The target was an ABM domain-containing protein from Pseudomonadota.

Target sequence: MTEAIEVTTFRLNGRSCAEFVAANADIDAWLRRQPGFLSRRIAERDDGTIVDVLIWASAEAGRNAAGGIMTEMGQSPVHTMIDQRTVDWTVAPVRHSIV

Starting minibinder sequence: SEEELKARVLELLNEIADLMPKKQREKLRKYMEELEAAAPEITTQQLYRMFAAARGIYEGLDASKHPGVTDEEMERIARLLREVKRILKELD

The two are predicted to dock like this:
């Protein structure tokens, strides 16, 4: 099974990265329950763009989780913090990694 | 007009839901209803959230090769999702 990376980039609606990270406690808990979830890193570019990176055990696992996040976690405050117009989302199989 | 474009997005999202297997259709429609109930008029941000939900459900159906939807239905959903995104960008 080939691991996959999920990368989502977006701007926030007048909120800081620290506020966004704090609000993600509910999403983090939900992610830990998803089959195939491995890790998450939330980063911030100099211009304030958020880079949210997840590692999944497979691309299928990541795509299945994408099918649930908006509806199962629809009440999460994180969705309103994100400027939805700026979202760029991708999932790709990992072709090389070193630890 | 802005109102006409928003109505068109909702129409397309309902067409997408109609093509989905029952469980996914109900999930998407429930979410759309919840967002519509949250405000007297739907916003572009809420429409993007509905689009994200529909796209996510599509990705899950495709990844699992769900037996309740045909390849032809999946292709039609993909085309409708592209049209929704095009209209949403016009609303920006």
């Amino acid at each position: 099974m080939t691991e996959a990376i999920e990368v989502t980039t977006f701007r926030l609606n007048g909120r800081s990265c620290a506020e966004f990270v704090a609000a993600n406690a509910d999403i983090d808990a939900w992610l830990r329950r998803q089959p195939g979830f491995l890790s998450r890193r939330i980063a911030e570019r100099d211009d304030g763009t958020i880079v949210d990176v997840l590692i999944w055990a497979s691309a299928e696992a990541g795509r299945n989780a994408a099918g649930g996040i908006m509806t199962e976690m629809g009440q999460s405050p994180v969705h309103t913090m994100i400027d939805q117009r700026t979202v760029d989302w991708t999932v790709a199989p990992v072709r090389h990694s070193i630890v | 007009s802005e109102e006409e474009l928003k109505a068109r997005v909702l129409e397309l999202l309902n067409e997408i839901a109609d093509l989905m297997p029952k469980k996914q259709r109900e999930k998407l429609r429930k979410y759309m209803e919840e967002l519509e109930a949250a405000a007297p008029e739907i916003t572009t941000q809420q429409l993007y959230r509905m689009f994200a939900a529909a796209r996510g459900i599509y990705e899950g159906l495709d990844a699992s090769k769900h037996p309740g939807v045909t390849d032809e239905e999946m292709e039609r959903i993909a085309r409708l999702l592209r049209e929704v995104k095009r209209i949403l960008k016009e609303l920006d």

Every structure and binding outcome here comes from computation rather than experiment.

The E26K variant was predicted to bind about as strongly as the starting design. Neither Glu26 nor Lys26, on the binder's second helix, kept a lasting contact with the target, which probably explains why reversing the charge mattered so little. The starting design remained the reference, the best design so far.

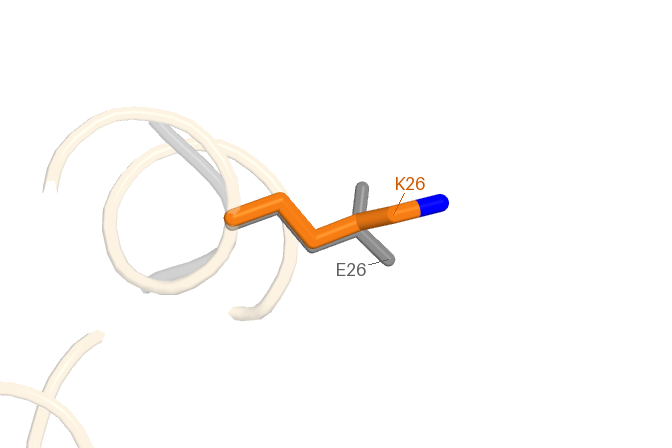
E26K, with no target residue near enough to draw; close-ups show the old side chain in gray, the new one in orange and target residues in blue. In every panel, a dashed line is a polar contact in that particular model; a bond that most other predictions lack is treated as absent in the text.

Relative to the reference, G60Y was predicted to bind better. Gly60, on the binder's third helix, had only grazed the target's Arg63 and Asn64, whereas Tyr60 rested against Asn64. Glycine has no side chain and is a poor helix former, so the gain may have come from added contact, a steadier helix or both. This variant became the reference.

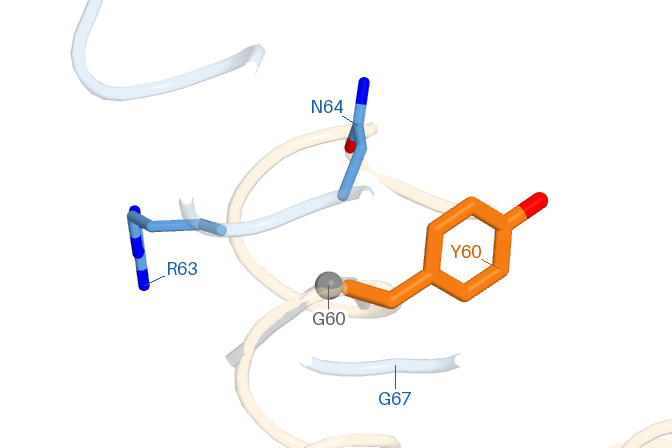
G60Y with target residues Arg63, Asn64 and Gly67.

As I read the prediction, Q45L was a large loss for binding. Gln45, on the third helix, had lain against the target's Gln84 and hydrogen-bonded to its backbone and to Asp83. Leu45 touched Arg85 instead, and the binder's Arg49 lost contact with the target's His79. Leucine is close to glutamine in size but its side chain cannot form hydrogen bonds, which suggests that this site needed a polar partner. Gln45 stayed.

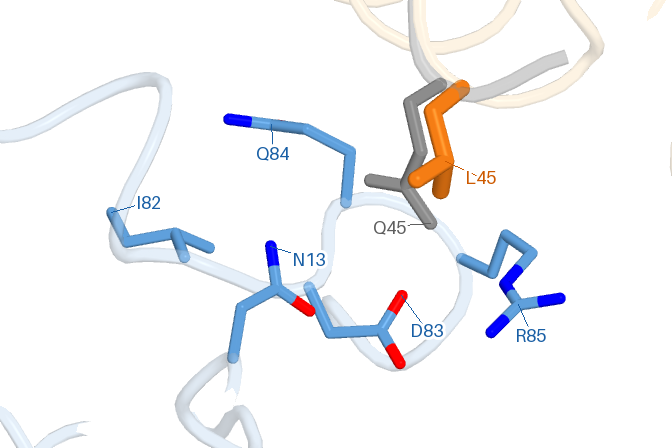
Q45L with target residues including Asp83, Gln84 and Arg85.

E59Y was likely a major setback, according to the modelling. Glu59, on the third helix, had leaned on the target's Arg63 and Trp89 and formed a salt bridge with Arg63. Tyr59 still touched both but had no charge to pair with the arginine. The binder's Asp62 also lost its contact and salt bridge with Arg63, and its Ala63 parted from the target's Glu60. The mutation was dropped.

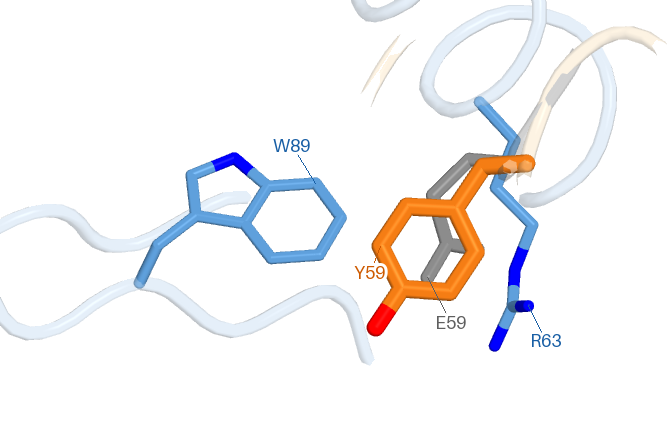
E59Y with target residues Arg63 and Trp89.

E59D, applied to the reference, was predicted to yield a much looser binder. Asp59 kept the negative charge and still touched the target's Arg63 and Trp89, yet the salt bridge disappeared. Aspartate is one methylene shorter than glutamate, so the charge apparently needed the longer side chain to pair properly. Glu59 was retained.

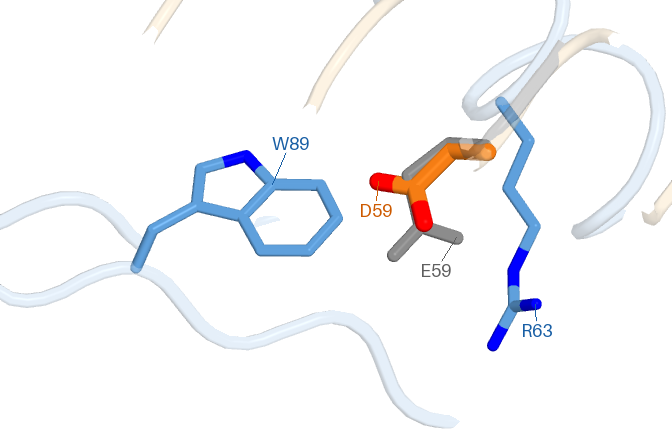
E59D with target residues Arg63 and Trp89.

A52W was a computed gain for binding. On the third helix, Ala52 had reached only the target's Met70, while Trp52 extended to Val87 and Trp89 as well. The broad indole ring probably covered a hydrophobic patch that alanine's methyl group had left largely unused. The variant, now carrying both G60Y and A52W, became the reference.

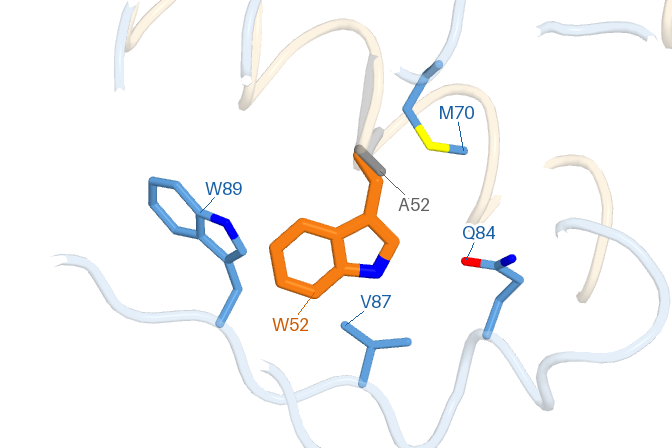
A52W with target residues Met70, Gln84, Val87 and Trp89.

The E59P variant was expected to bind far less strongly than the new reference. Pro59 still touched the target's Arg63, but lost the salt bridge and the contact with Trp89. The binder's Asp62 came away from Arg63, and its Trp52 from Met70. Proline may have distorted the helix, although the loss it shared with tyrosine and aspartate was the salt bridge at position 59. It was not kept.

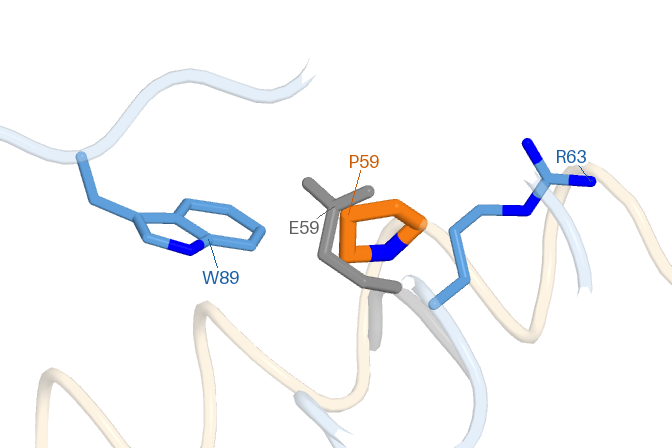
E59P with target residues Arg63 and Trp89.

Compared with the reference, D92Y was predicted to bind about the same. Asp92, in the loop at the binder's C-terminus, had rested against the target's Arg85 without forming a salt bridge, and Tyr92 did likewise. The binder's Gln45 lost its packing against the target's Asp83, at no evident net cost. The terminal contact seemed not to depend on charge, and Asp92 stayed.

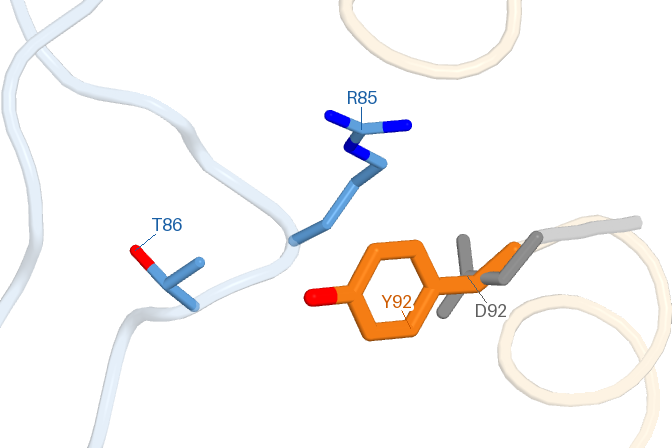
D92Y with target residues Arg85 and Thr86.

The way I see the computed result, R49H was a heavy loss for binding. Arg49, on the third helix, had stretched along the target's Met70, His79 and Gln84 and hydrogen-bonded to the backbone of Gly74. His49 kept the packing partners but hydrogen-bonded to Gln84 instead. The new bond evidently did not make up for losing arginine's reach to Gly74 or its positive charge, and the mutation was discarded.

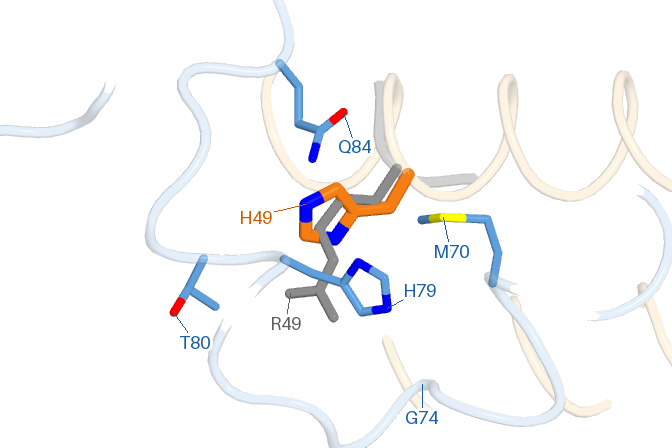
R49H with target residues Met70, Gly74, His79, Thr80 and Gln84.

R49V was likely a setback in predicted binding. The short, nonpolar Val49 touched the target's Met70 and Gln84 but lost His79 and the hydrogen bond to Gly74. That missing bond, common to both replacements, again suggested that the site favored a long hydrogen-bond donor. The contacts did not explain why valine cost less than histidine. Arg49 remained.

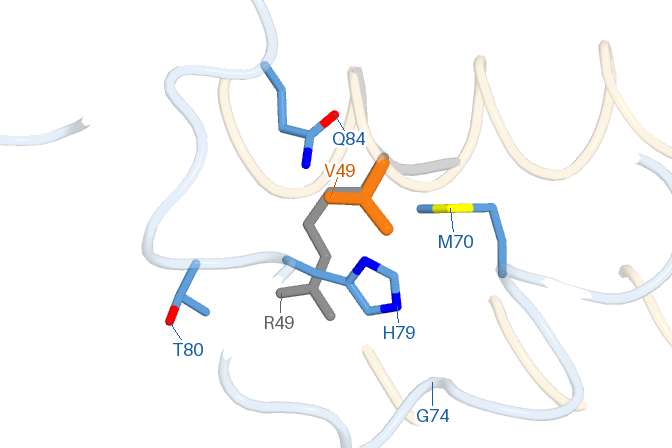
R49V with target residues Met70, Gly74, His79, Thr80 and Gln84.

Applied to the reference, Y31R yielded a looser binder in the model. Tyr31, on the second helix, had covered the target's Met70, Thr71 and Gly74. Arg31 stayed against Thr71 and Gly74 and hydrogen-bonded to the backbones of Met70 and Gly74, but no longer packed against the methionine. The binder's Ala53 also lost Met70, and its Arg49 lost His79. The ring's snug fit was probably worth more than the new polar bonds, and Tyr31 was kept.

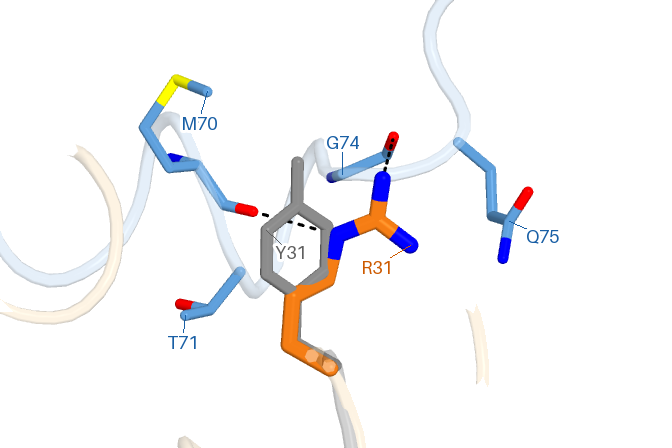
Y31R with target residues Met70, Thr71, Gly74 and Gln75.

A63W was a large predicted loss for binding. The binder's Ala63, on the third helix, had nestled against the target's Glu60 and Arg63, whereas Trp63 found no stable partner. The binder's Tyr60 picked up the target's Arg63 and Trp89, but its Lys27 lost a salt bridge to Glu72, Tyr31 left Thr71, and Arg49 left Met70. Such distant changes suggest that the ring did not fit and shifted the whole binder. The reference was unchanged.

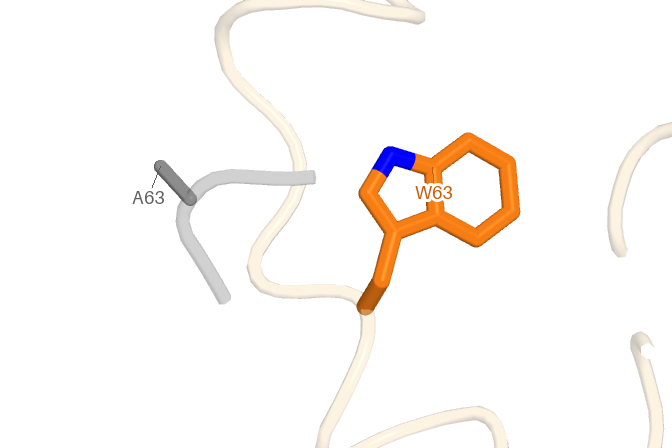
A63W, with the old binder superimposed on the new pose and no target residue near enough to draw.

The R55K variant was predicted to bind about as strongly as the reference. Arg55, on the third helix, had lain against the target's Trp89, while Lys55 only brushed it. Arginine often stacks favorably on aromatic rings, but here that contact seemed to contribute little. With no clear gain, Arg55 stayed.

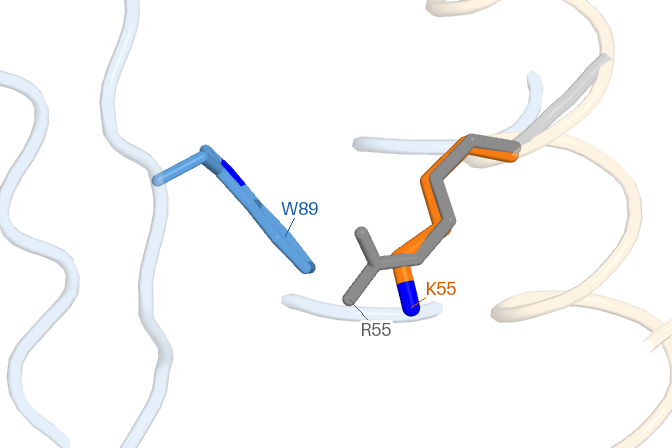
R55K with target residue Trp89.

Relative to the reference, G56F bound about the same in the calculations. Gly56, on the third helix, had come close enough to the target's Gly67 for a hydrogen bond between the two backbones. Phe56 gave up that bond and settled among the target's Ala66, Ile69, Met70 and Trp89. The added hydrophobic contact plausibly offset the loss without exceeding it, and the mutation was not adopted.

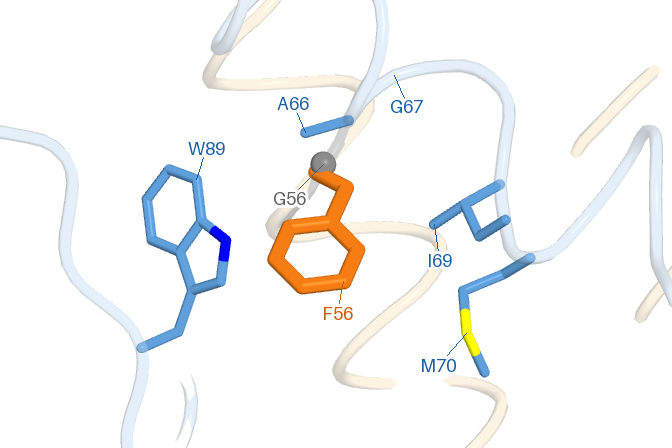
G56F with target residues Ala66, Gly67, Ile69, Met70 and Trp89.

To my eye, the modelling made G56A a severe loss for binding. Ala56 also gave up the backbone bond to the target's Gly67, but gained only Ala66 in return. The binder's Lys27 lost its salt bridge to Glu72, Trp52 left Met70, and Asp62 no longer packed against Arg63. A methyl group was apparently enough to spoil the close approach, yet too small to compensate as phenylalanine had. Gly56 remained.

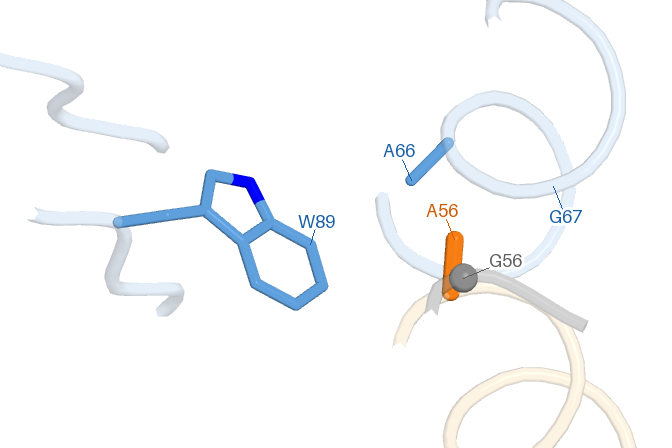
G56A with target residues Ala66, Gly67 and Trp89.

Y60E was likely a wash for predicted binding. Like Tyr60, the binder's Glu60 rested against the target's Asn64, and it also touched Gly67, while the binder's Lys27 lost its salt bridge to Glu72. The earlier gain over glycine therefore seemed to require a side chain, but not necessarily an aromatic one. Tyr60 was retained.

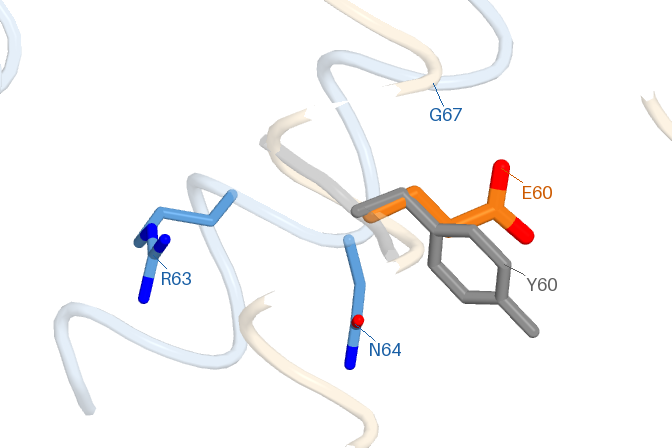
Y60E with target residues Arg63, Asn64 and Gly67.

A63E, applied to the reference, was expected to yield a looser binder. The binder's Glu63 kept alanine's contacts with the target's Glu60 and Arg63 and formed a salt bridge with the arginine. However, it placed a negative charge beside the target's Glu60, and the binder's Asp62 lost its own contact and salt bridge with Arg63. In effect, the mutation seemed to trade one ion pair for another while adding repulsion. Ala63 stayed.

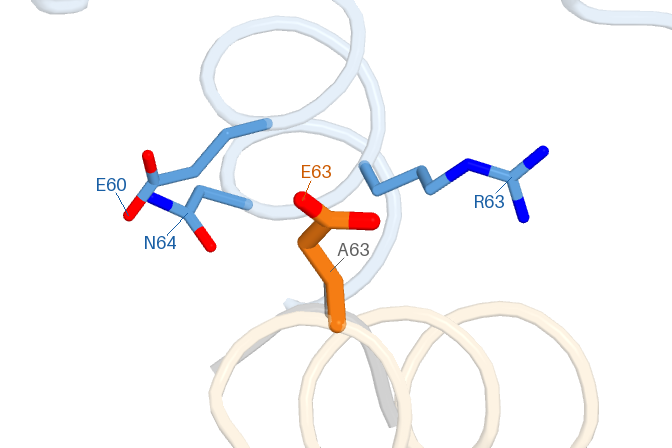
A63E with target residues Glu60, Arg63 and Asn64.

The best design overall carried G60Y and A52W. It was predicted to bind far better than the starting design, and its interface was modelled with confidence.

Final sequence: SEEELKARVLELLNEIADLMPKKQREKLRKYMEELEAAAPEITTQQLYRMFWAARGIYEYLDASKHPGVTDEEMERIARLLREVKRILKELD

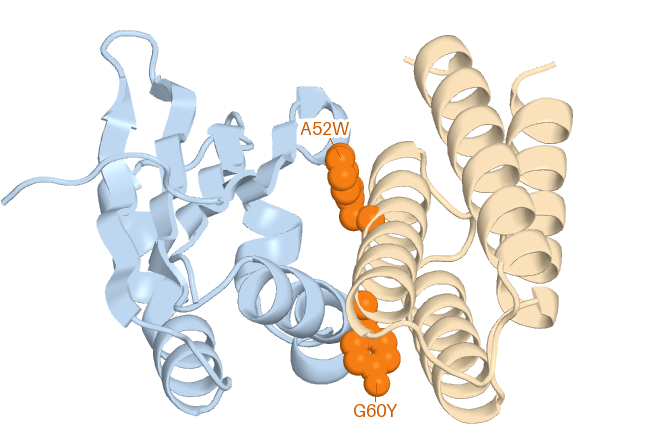
The final complex, with the target in pale blue, the binder in pale orange and the side chains changed from the start as orange spheres.

For this target, the predictions favored a binder whose third helix combined hydrophobic cover with precisely placed polar groups. The cover came from a large aromatic residue at position 52, spanning the target's Met70, Val87 and Trp89, supported by Tyr31 from the second helix over Met70 and Thr71. The polar anchors were Gln45 for the target's Asp83 and Gln84, Arg49 for the backbone of Gly74, and Glu59 for Arg63, which also paired with the binder's Asp62. Binder position 60 favored a side chain that reached the target's Asn64, with tyrosine and glutamate serving about equally. Position 63 favored a small, uncharged residue, and position 56 accepted either glycine's close backbone approach or phenylalanine's broad contact. Positions 26, 55 and 92 tolerated the mutations tried. The predictions argued against shortening the polar anchors or removing their bonding groups, swapping the ring at 31 for arginine, using alanine at 56, and placing bulk or negative charge at 63 beside the target's Glu60.